# A nanobody against the small terminase subunit of Siovirus

## The starting design and how it sat

Our target was the small terminase subunit from Siovirus, and our binder was a nanobody of 120 residues.

Target sequence: MAKKPSKMWFYETTLPDTRNEFTNYSLKKKDHKVGDKTYLSLHKIYIDMEDPTEYEFALSVFGDFSVWENLCNLSWFKVHHQQMKKELMLKLKARTIRGMINDLEEGKASYNAQKYLADAGYLEGNDKKRGRPSKEELDGVLKEAARNEADTKDDATRIGLIN

Starting nanobody: QVKLQQSGGGLVQPGGSLRLSCAASESVGSNFIAGWYRQAPGNQRELVATIFTTGYATYADSVKGRFTISRDNAKNTVYLQMNNLEPGDTAVYYCNLRVYIGGPDTEDYWGQGTQVTVSS

Residues are numbered sequentially along each chain, without an antibody numbering scheme. Every structure and binding outcome here was predicted by computation, and none was measured.

The nanobody's CDR2 loop lay across a largely helical patch of the target. Its Thr50 touched Leu40, its Phe52 sat among Leu40, Ile45, Ser60 and Val61, and its Tyr56 rested against Ile45, Asp48 and Met49. Its Thr53 and Thr54 both met Ser60, the latter through a hydrogen bond. From CDR3, Tyr100 reached the target's Val61, Phe62 and Gly63, and Pro104 touched Val67.

Each step made one or two substitutions in the parent, meaning the best design up to that point. The substituted residues always belong to the nanobody, and the residues they touch belong to the target.

## CDR2 and the target's helices

Step 1 changed phenylalanine 52 to asparagine and arginine 98 to serine. Phe52 had sat among Leu40, Ile45, Ser60 and Val61, while Arg98 only grazed Asn24 and Tyr25. Predicted affinity worsened sharply, and the variant could not be placed reliably on the target. Losing a ring from a greasy patch was a plausible cause, but the two substitutions could not be separated.

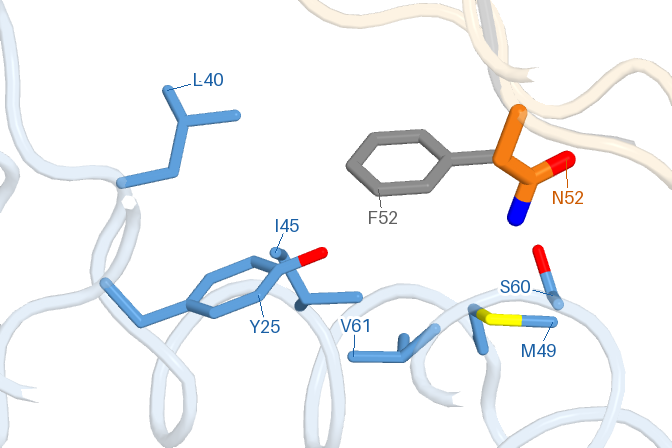
Phenylalanine 52 to asparagine, laid onto the parent's pose, with the old side chain gray, the new one orange, and target residues including Leu40, Ile45 and Val61 blue. Only one of the repeated predictions is pictured each time, with dashes for its possible hydrogen bonds; the description keeps to bonds found in a majority of the models.

Step 2 changed asparagine 31 to methionine and tyrosine 56 to valine. Asn31, in CDR1, had brushed Gly63. Tyr56 had covered Ile45, Asp48 and Met49 and hydrogen-bonded to Asp48. This variant was predicted to bind far less tightly than the parent, and no dependable pose emerged. Valine was probably too short to cover the same surface, though the methionine may have contributed.

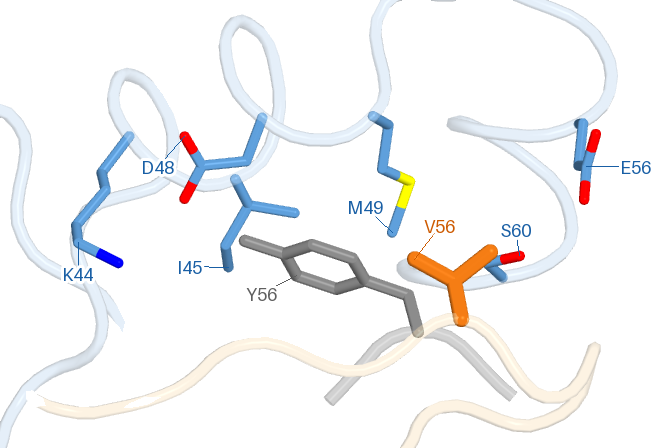
Tyrosine 56 to valine, with the target's Ile45, Asp48 and Met49.

Step 3 changed tyrosine 56 to phenylalanine, removing only the hydroxyl that had bonded to Asp48. Modelled engagement of the target intensified greatly, and this variant became the parent. Phe56 still lay against Asp48 and Met49, though no longer Ile45. Elsewhere, Thr53 gained a hydrogen bond to the backbone of Leu59 and Arg98 gained one to Tyr25, while Phe52 lost touch with Leu40. The hydroxyl was evidently dispensable, and removing it may have let the nanobody settle more favorably.

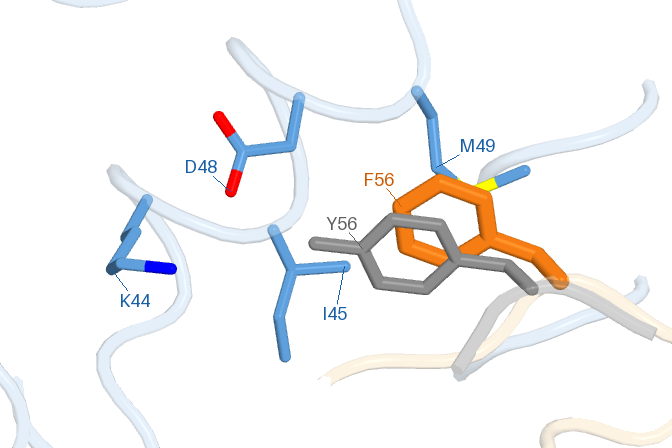
Tyrosine 56 to phenylalanine, with the target's Lys44, Ile45, Asp48 and Met49.

Step 4 changed phenylalanine 52 to asparagine on its own. In this parent, the ring touched Ile45, Ser60 and Val61. The variant was expected to bind far less avidly, and its position on the target was uncertain. This time the loss belonged to position 52 alone. A small polar amide presumably made a poor partner for the hydrocarbon side chains of Ile45 and Val61.

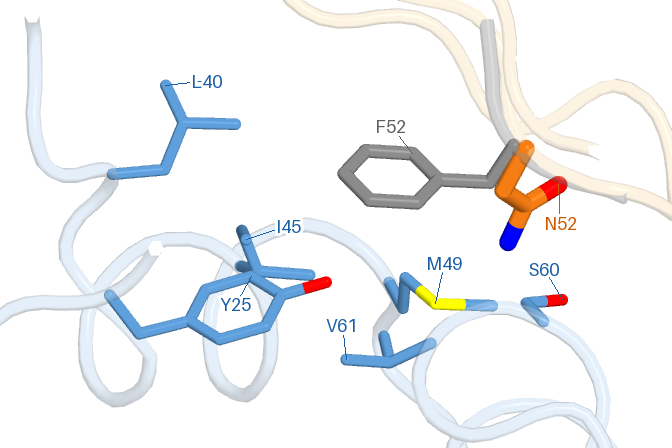
Phenylalanine 52 to asparagine, laid onto the parent's pose near the target's Ile45, Ser60 and Val61.

Step 5 changed phenylalanine 52 to methionine and glycine 103 to asparagine. Phe52 had those same neighbors, and Gly103 lay just within reach of Phe62 and Val67. Computed affinity fell steeply, leaving no trustworthy pose. Methionine is hydrophobic but flexible, so it may have been a poor substitute for a flat ring. The asparagine could also have disturbed CDR3.

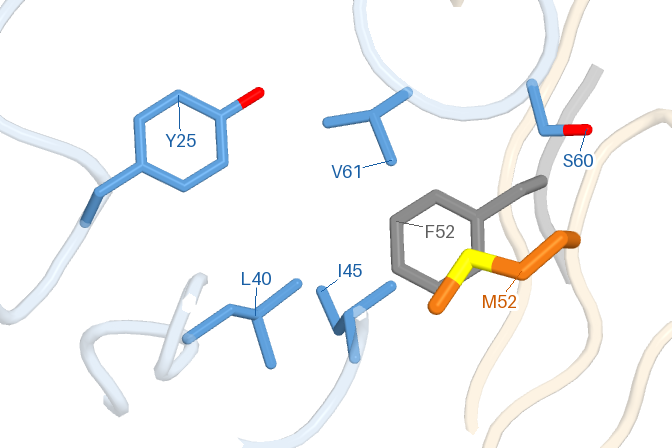
Phenylalanine 52 to methionine, with the target's Leu40, Ile45, Ser60 and Val61.

Step 6 changed asparagine 31 to aspartate and phenylalanine 56 to histidine. Asn31 had skimmed Gly63, and Phe56 had rested on Asp48 and Met49. The prediction was for much weaker binding than the parent's, without a settled placement. Histidine's smaller, more polar ring may have suited Met49 less well, although the new charge at position 31 was another possible cause.

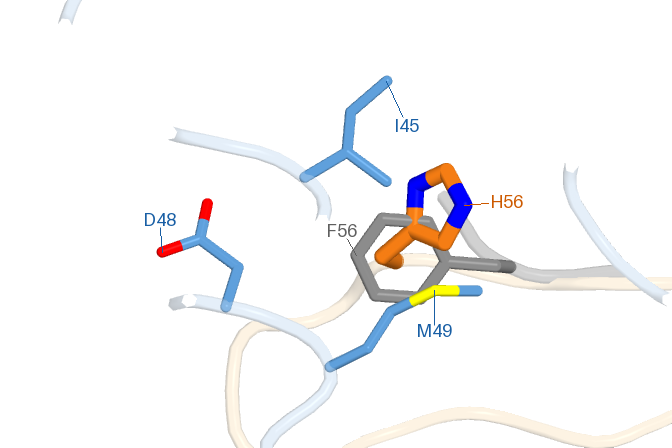
Phenylalanine 56 to histidine, with the target's Ile45, Asp48 and Met49.

## CDR3 and the surface around Ser60

Step 7 changed proline 104 to threonine and aspartate 105 to glutamate. In this parent, Pro104 touched Trp9 and Val67, and Asp105 formed a salt bridge with Lys4. Predicted engagement waned. Thr104 kept Trp9 but lost Val67, Glu105 merely grazed Phe22, and the nanobody's Ile33 came away from Val61. The missing salt bridge and the thinner hydrophobic contact were both reasonable explanations.

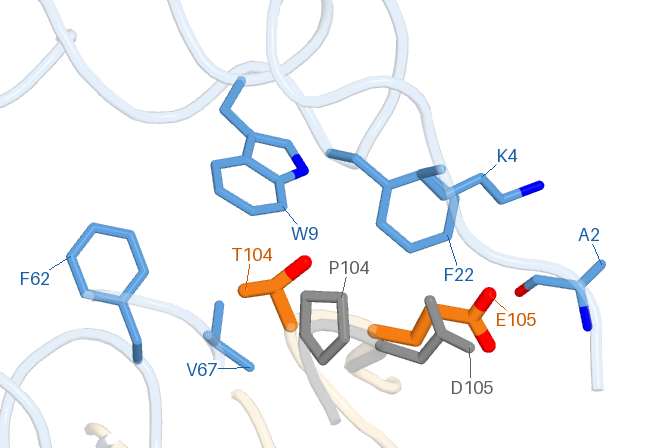
Proline 104 to threonine and aspartate 105 to glutamate, with the target's Lys4, Trp9, Phe22 and Val67.

Step 8 changed threonine 53 to tyrosine. Thr53 had touched Ser60 and hydrogen-bonded to the backbone of Leu59. The variant was predicted to bind about as well as the parent, which we kept. Tyr53 lay against Leu59 and Ser60 without that bond. CDR3 gained contacts with Phe22 and Phe62, while Ile33 and Phe52 lost Val61 and Thr50 lost Leu40. The gains and losses seemed to cancel.

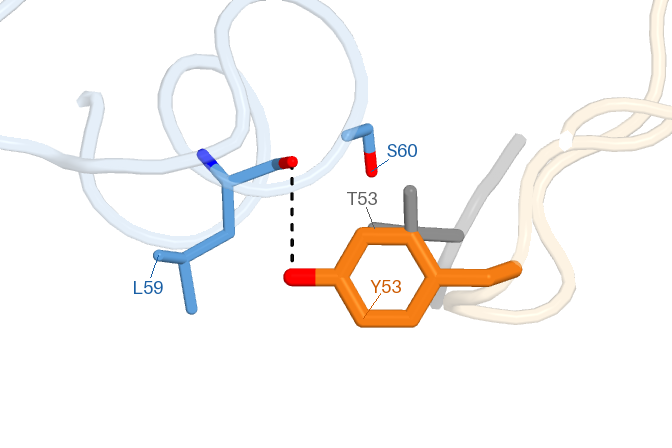
Threonine 53 to tyrosine, with the target's Leu59 and Ser60.

Step 9 changed arginine 98 to tryptophan. Arg98 had lain against Asn24 and hydrogen-bonded to both Asn24 and Tyr25. Modelled affinity dropped a long way. Trp98 touched Asn24 and Leu40 but made neither bond. The nanobody's Thr50 lost Leu40, and its Ile101 picked up Met1. This polar spot apparently favored arginine's flexible reach and hydrogen-bond donors over a bulky ring.

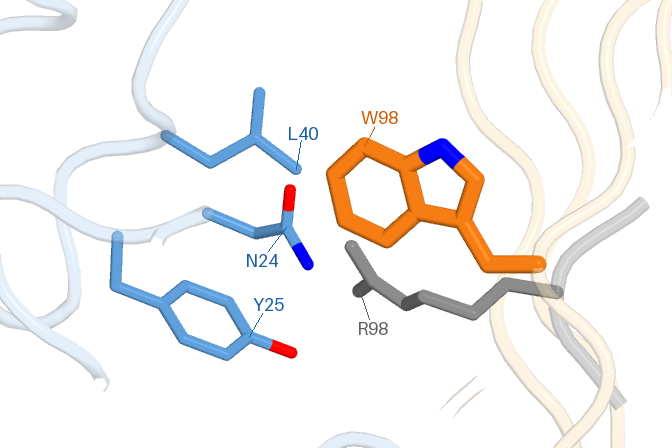
Arginine 98 to tryptophan, with the target's Asn24, Tyr25 and Leu40.

## The two loops on either side of Val61

Step 10 changed phenylalanine 52 to aspartate and tyrosine 100 to glutamate. Phe52 had touched Ile45, Ser60 and Val61. Tyr100 had bonded to the backbone of Val61 and leaned on Phe62 and Gly63. Binding was computed to be far weaker than the parent's, and no credible pose appeared. Burying a charge against nonpolar surface is costly, and either carboxylate may have paid that price.

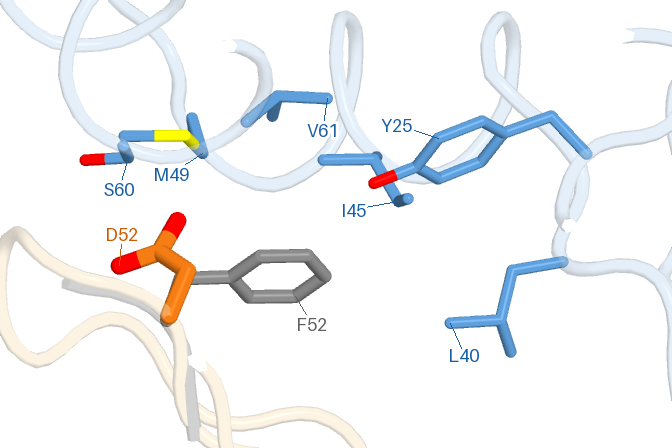
Phenylalanine 52 to aspartate, laid onto the parent's pose near the target's Ile45, Ser60 and Val61.

Step 11 changed phenylalanine 52 to asparagine and tyrosine 100 to histidine, replacing the same two rings that flanked Val61. Predicted engagement fell away sharply, and the model could not position the nanobody with any certainty. The asparagine had done as much by itself in step 4, so we learned little about the histidine.

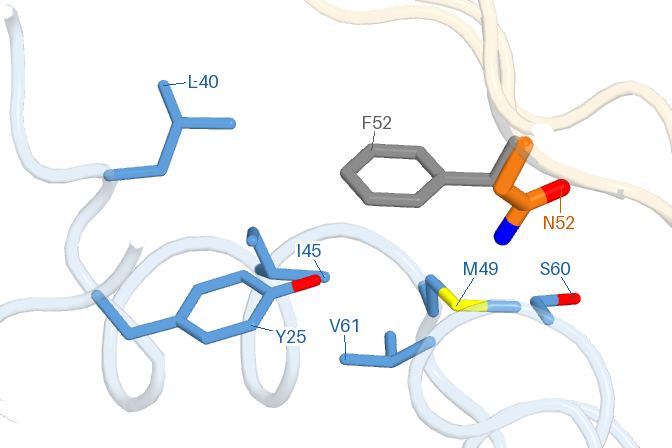
Phenylalanine 52 to asparagine, laid onto the parent's pose near the target's Leu40, Ile45 and Val61.

Step 12 changed threonine 53 to isoleucine and tyrosine 100 to isoleucine. Thr53 had touched Ser60 and bonded to the backbone of Leu59. Tyr100 had bonded to the backbone of Val61 beside Phe62 and Gly63. The variant was expected to bind more avidly, and it became the parent.

Ile53 rested on Ser60 and made a backbone-to-backbone hydrogen bond with it, while Ile100 touched Phe62. Both old bonds were gone, as were the contacts of Thr50 with Leu40 and Pro104 with Val67. Nonpolar side chains and the new backbone bond may have more than compensated, but neither substitution could claim the gain alone.

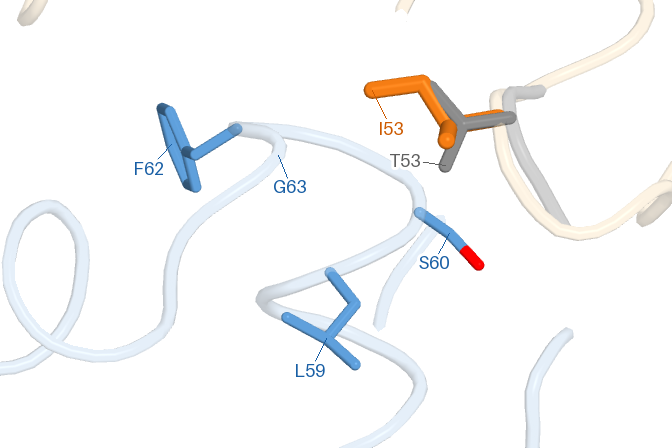
Threonine 53 to isoleucine, with the target's Leu59, Ser60, Phe62 and Gly63.

Step 13 changed isoleucine 53 to leucine and isoleucine 100 to glutamate. The old residues had touched Ser60 and Phe62, respectively. Predicted affinity worsened greatly. Leu53 preserved both the contact and the backbone bond with Ser60, but Glu100 found no lasting partner. The pose shifted, separating Ile33 from Val61 and Pro104 from Trp9. A charge beside Phe62 was the likelier cause, although it was not tested alone.

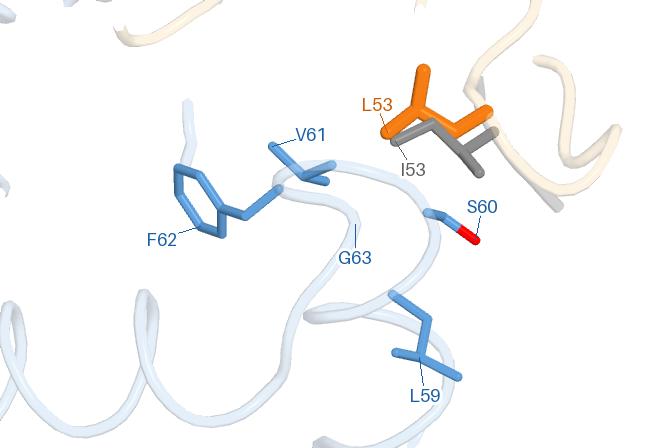
Isoleucine 53 to leucine, with the target's Leu59, Ser60 and Val61.

## The aromatic patches under CDR3 and CDR2

Step 14 changed glycine 103 to phenylalanine and aspartate 105 to glutamate. Gly103 had only brushed Val67, and Asp105 now lay against Phe22. This variant was predicted to bind more tightly and became the parent. Phe103 nestled among Trp9, Tyr25, Phe62 and Val67, while Glu105 kept the contact with Phe22. The new contacts suggested that the ring filled a hydrophobic space glycine had left empty, though the glutamate may have helped.

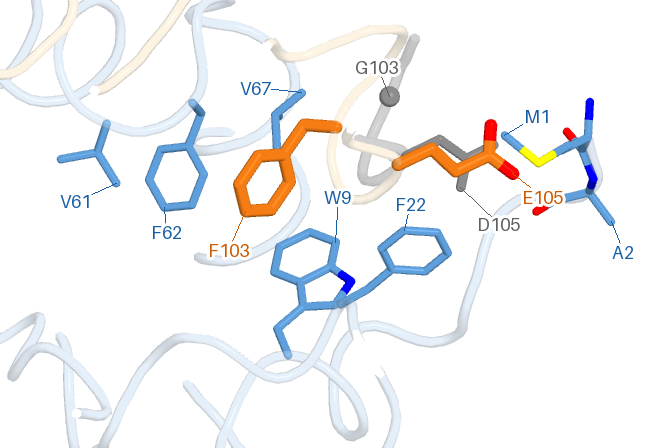
Glycine 103 to phenylalanine and aspartate 105 to glutamate, with the target's Trp9, Phe22, Phe62 and Val67.

Step 15 changed phenylalanine 52 to valine. In this parent, the ring again reached Leu40 as well as Ile45, Ser60 and Val61. Computed engagement weakened severely. Of those partners, Val52 kept only Ser60, and a new contact between Pro104 and Phe22 did not make up the difference. Being hydrophobic was evidently not enough, and the site seemed to need the ring's size and shape too.

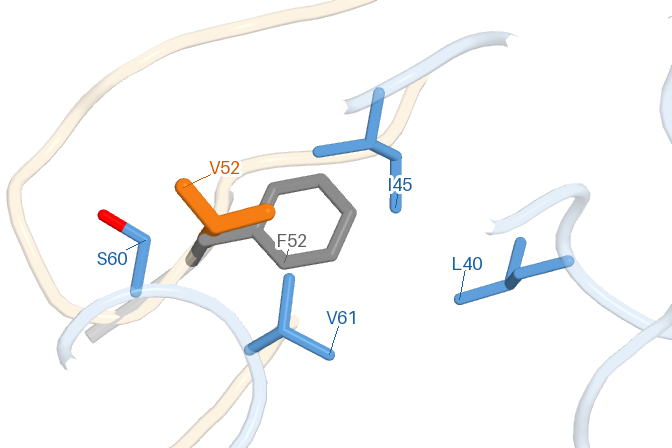
Phenylalanine 52 to valine, with the target's Leu40, Ile45, Ser60 and Val61.

Step 16 changed asparagine 31 to isoleucine and phenylalanine 56 to threonine. Asn31 had been in faint contact with Gly63, and Phe56 had covered Asp48 and Met49. The variant was expected to bind much less avidly, and no reliable pose was found. Threonine probably left Met49 uncovered. However, every replacement of the six-membered ring at 56 came with a change at 31, so the blame remained uncertain.

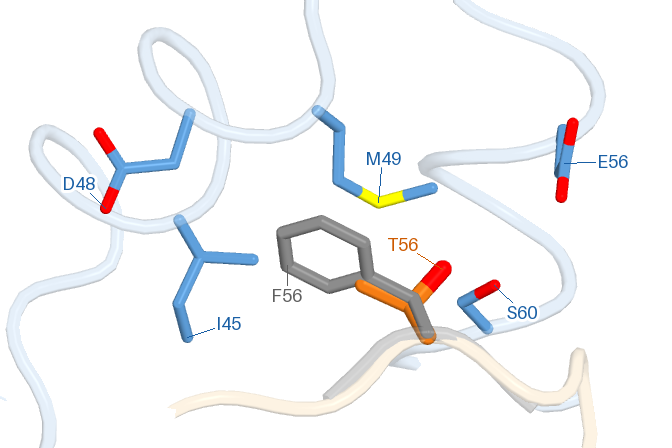
Phenylalanine 56 to threonine, laid onto the parent's pose near the target's Ile45, Asp48 and Met49.

Step 17 changed phenylalanine 103 to glycine and proline 104 to phenylalanine. Phe103 had sat among Trp9, Tyr25, Phe62 and Val67, and Pro104 had touched Lys4 and Trp9. Predicted affinity was roughly maintained, and we kept the parent. Gly103 only skimmed Trp9, Phe104 lay against it, and Ile100 regained a contact with Phe62. The relocated ring may have partly compensated, but the contacts did not fully explain why so little changed.

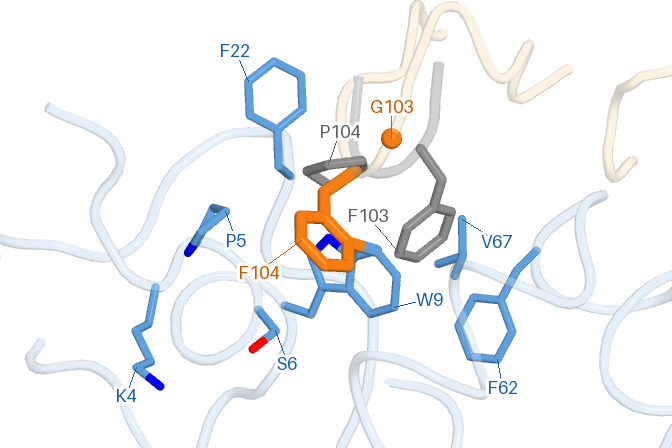
Phenylalanine 103 to glycine and proline 104 to phenylalanine, with the target's Lys4, Trp9, Phe62 and Val67.

## The whole interface

The best design was the one made in step 14.

Final nanobody: QVKLQQSGGGLVQPGGSLRLSCAASESVGSNFIAGWYRQAPGNQRELVATIFITGFATYADSVKGRFTISRDNAKNTVYLQMNNLEPGDTAVYYCNLRVIIGFPETEDYWGQGTQVTVSS

It carried threonine 53 to isoleucine, tyrosine 56 to phenylalanine, tyrosine 100 to isoleucine, glycine 103 to phenylalanine and aspartate 105 to glutamate. It was predicted to bind far better than the starting design, with a confidently modelled interface. Beyond the loops, its framework residues Gln44, Arg45 and Leu47 met the target's stretch from Lys33 to Thr38.

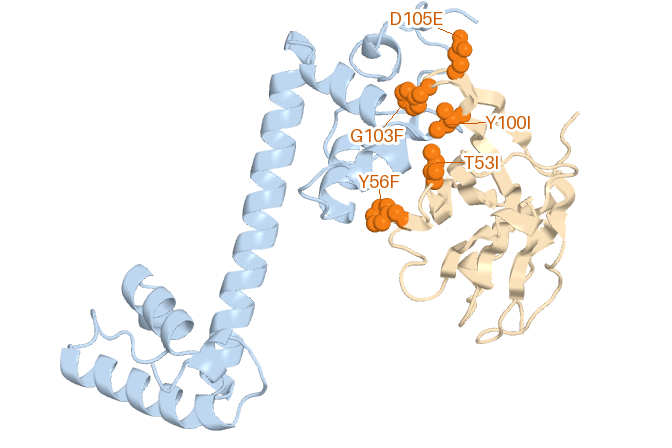
The final complex, with the target pale blue, the nanobody pale orange, and the side chains that differ from the start as orange spheres.

So what did this target want? The predictions favored phenylalanine at binder position 52, spanning the target's Leu40, Ile45, Ser60 and Val61. They favored another at 56, against Asp48 and Met49, where it outperformed tyrosine. Between them, Ile53 and Thr54 held the target's Ser60, and position 53 also tolerated tyrosine.

In CDR3, the predictions favored arginine at 98, hydrogen-bonding to the target's Asn24. They also favored isoleucine at 100, introduced together with Ile53, and an aromatic ring at 103 or 104, near the target's Trp9. Position 105 held an acidic residue throughout, with no clear preference between aspartate and glutamate.

The clearest things to avoid were a small or polar side chain at 52 and tryptophan at 98. On the weaker evidence of paired substitutions, the predictions also disfavored methionine at 52, a small or polar replacement for the ring at 56, and a negative charge at 100.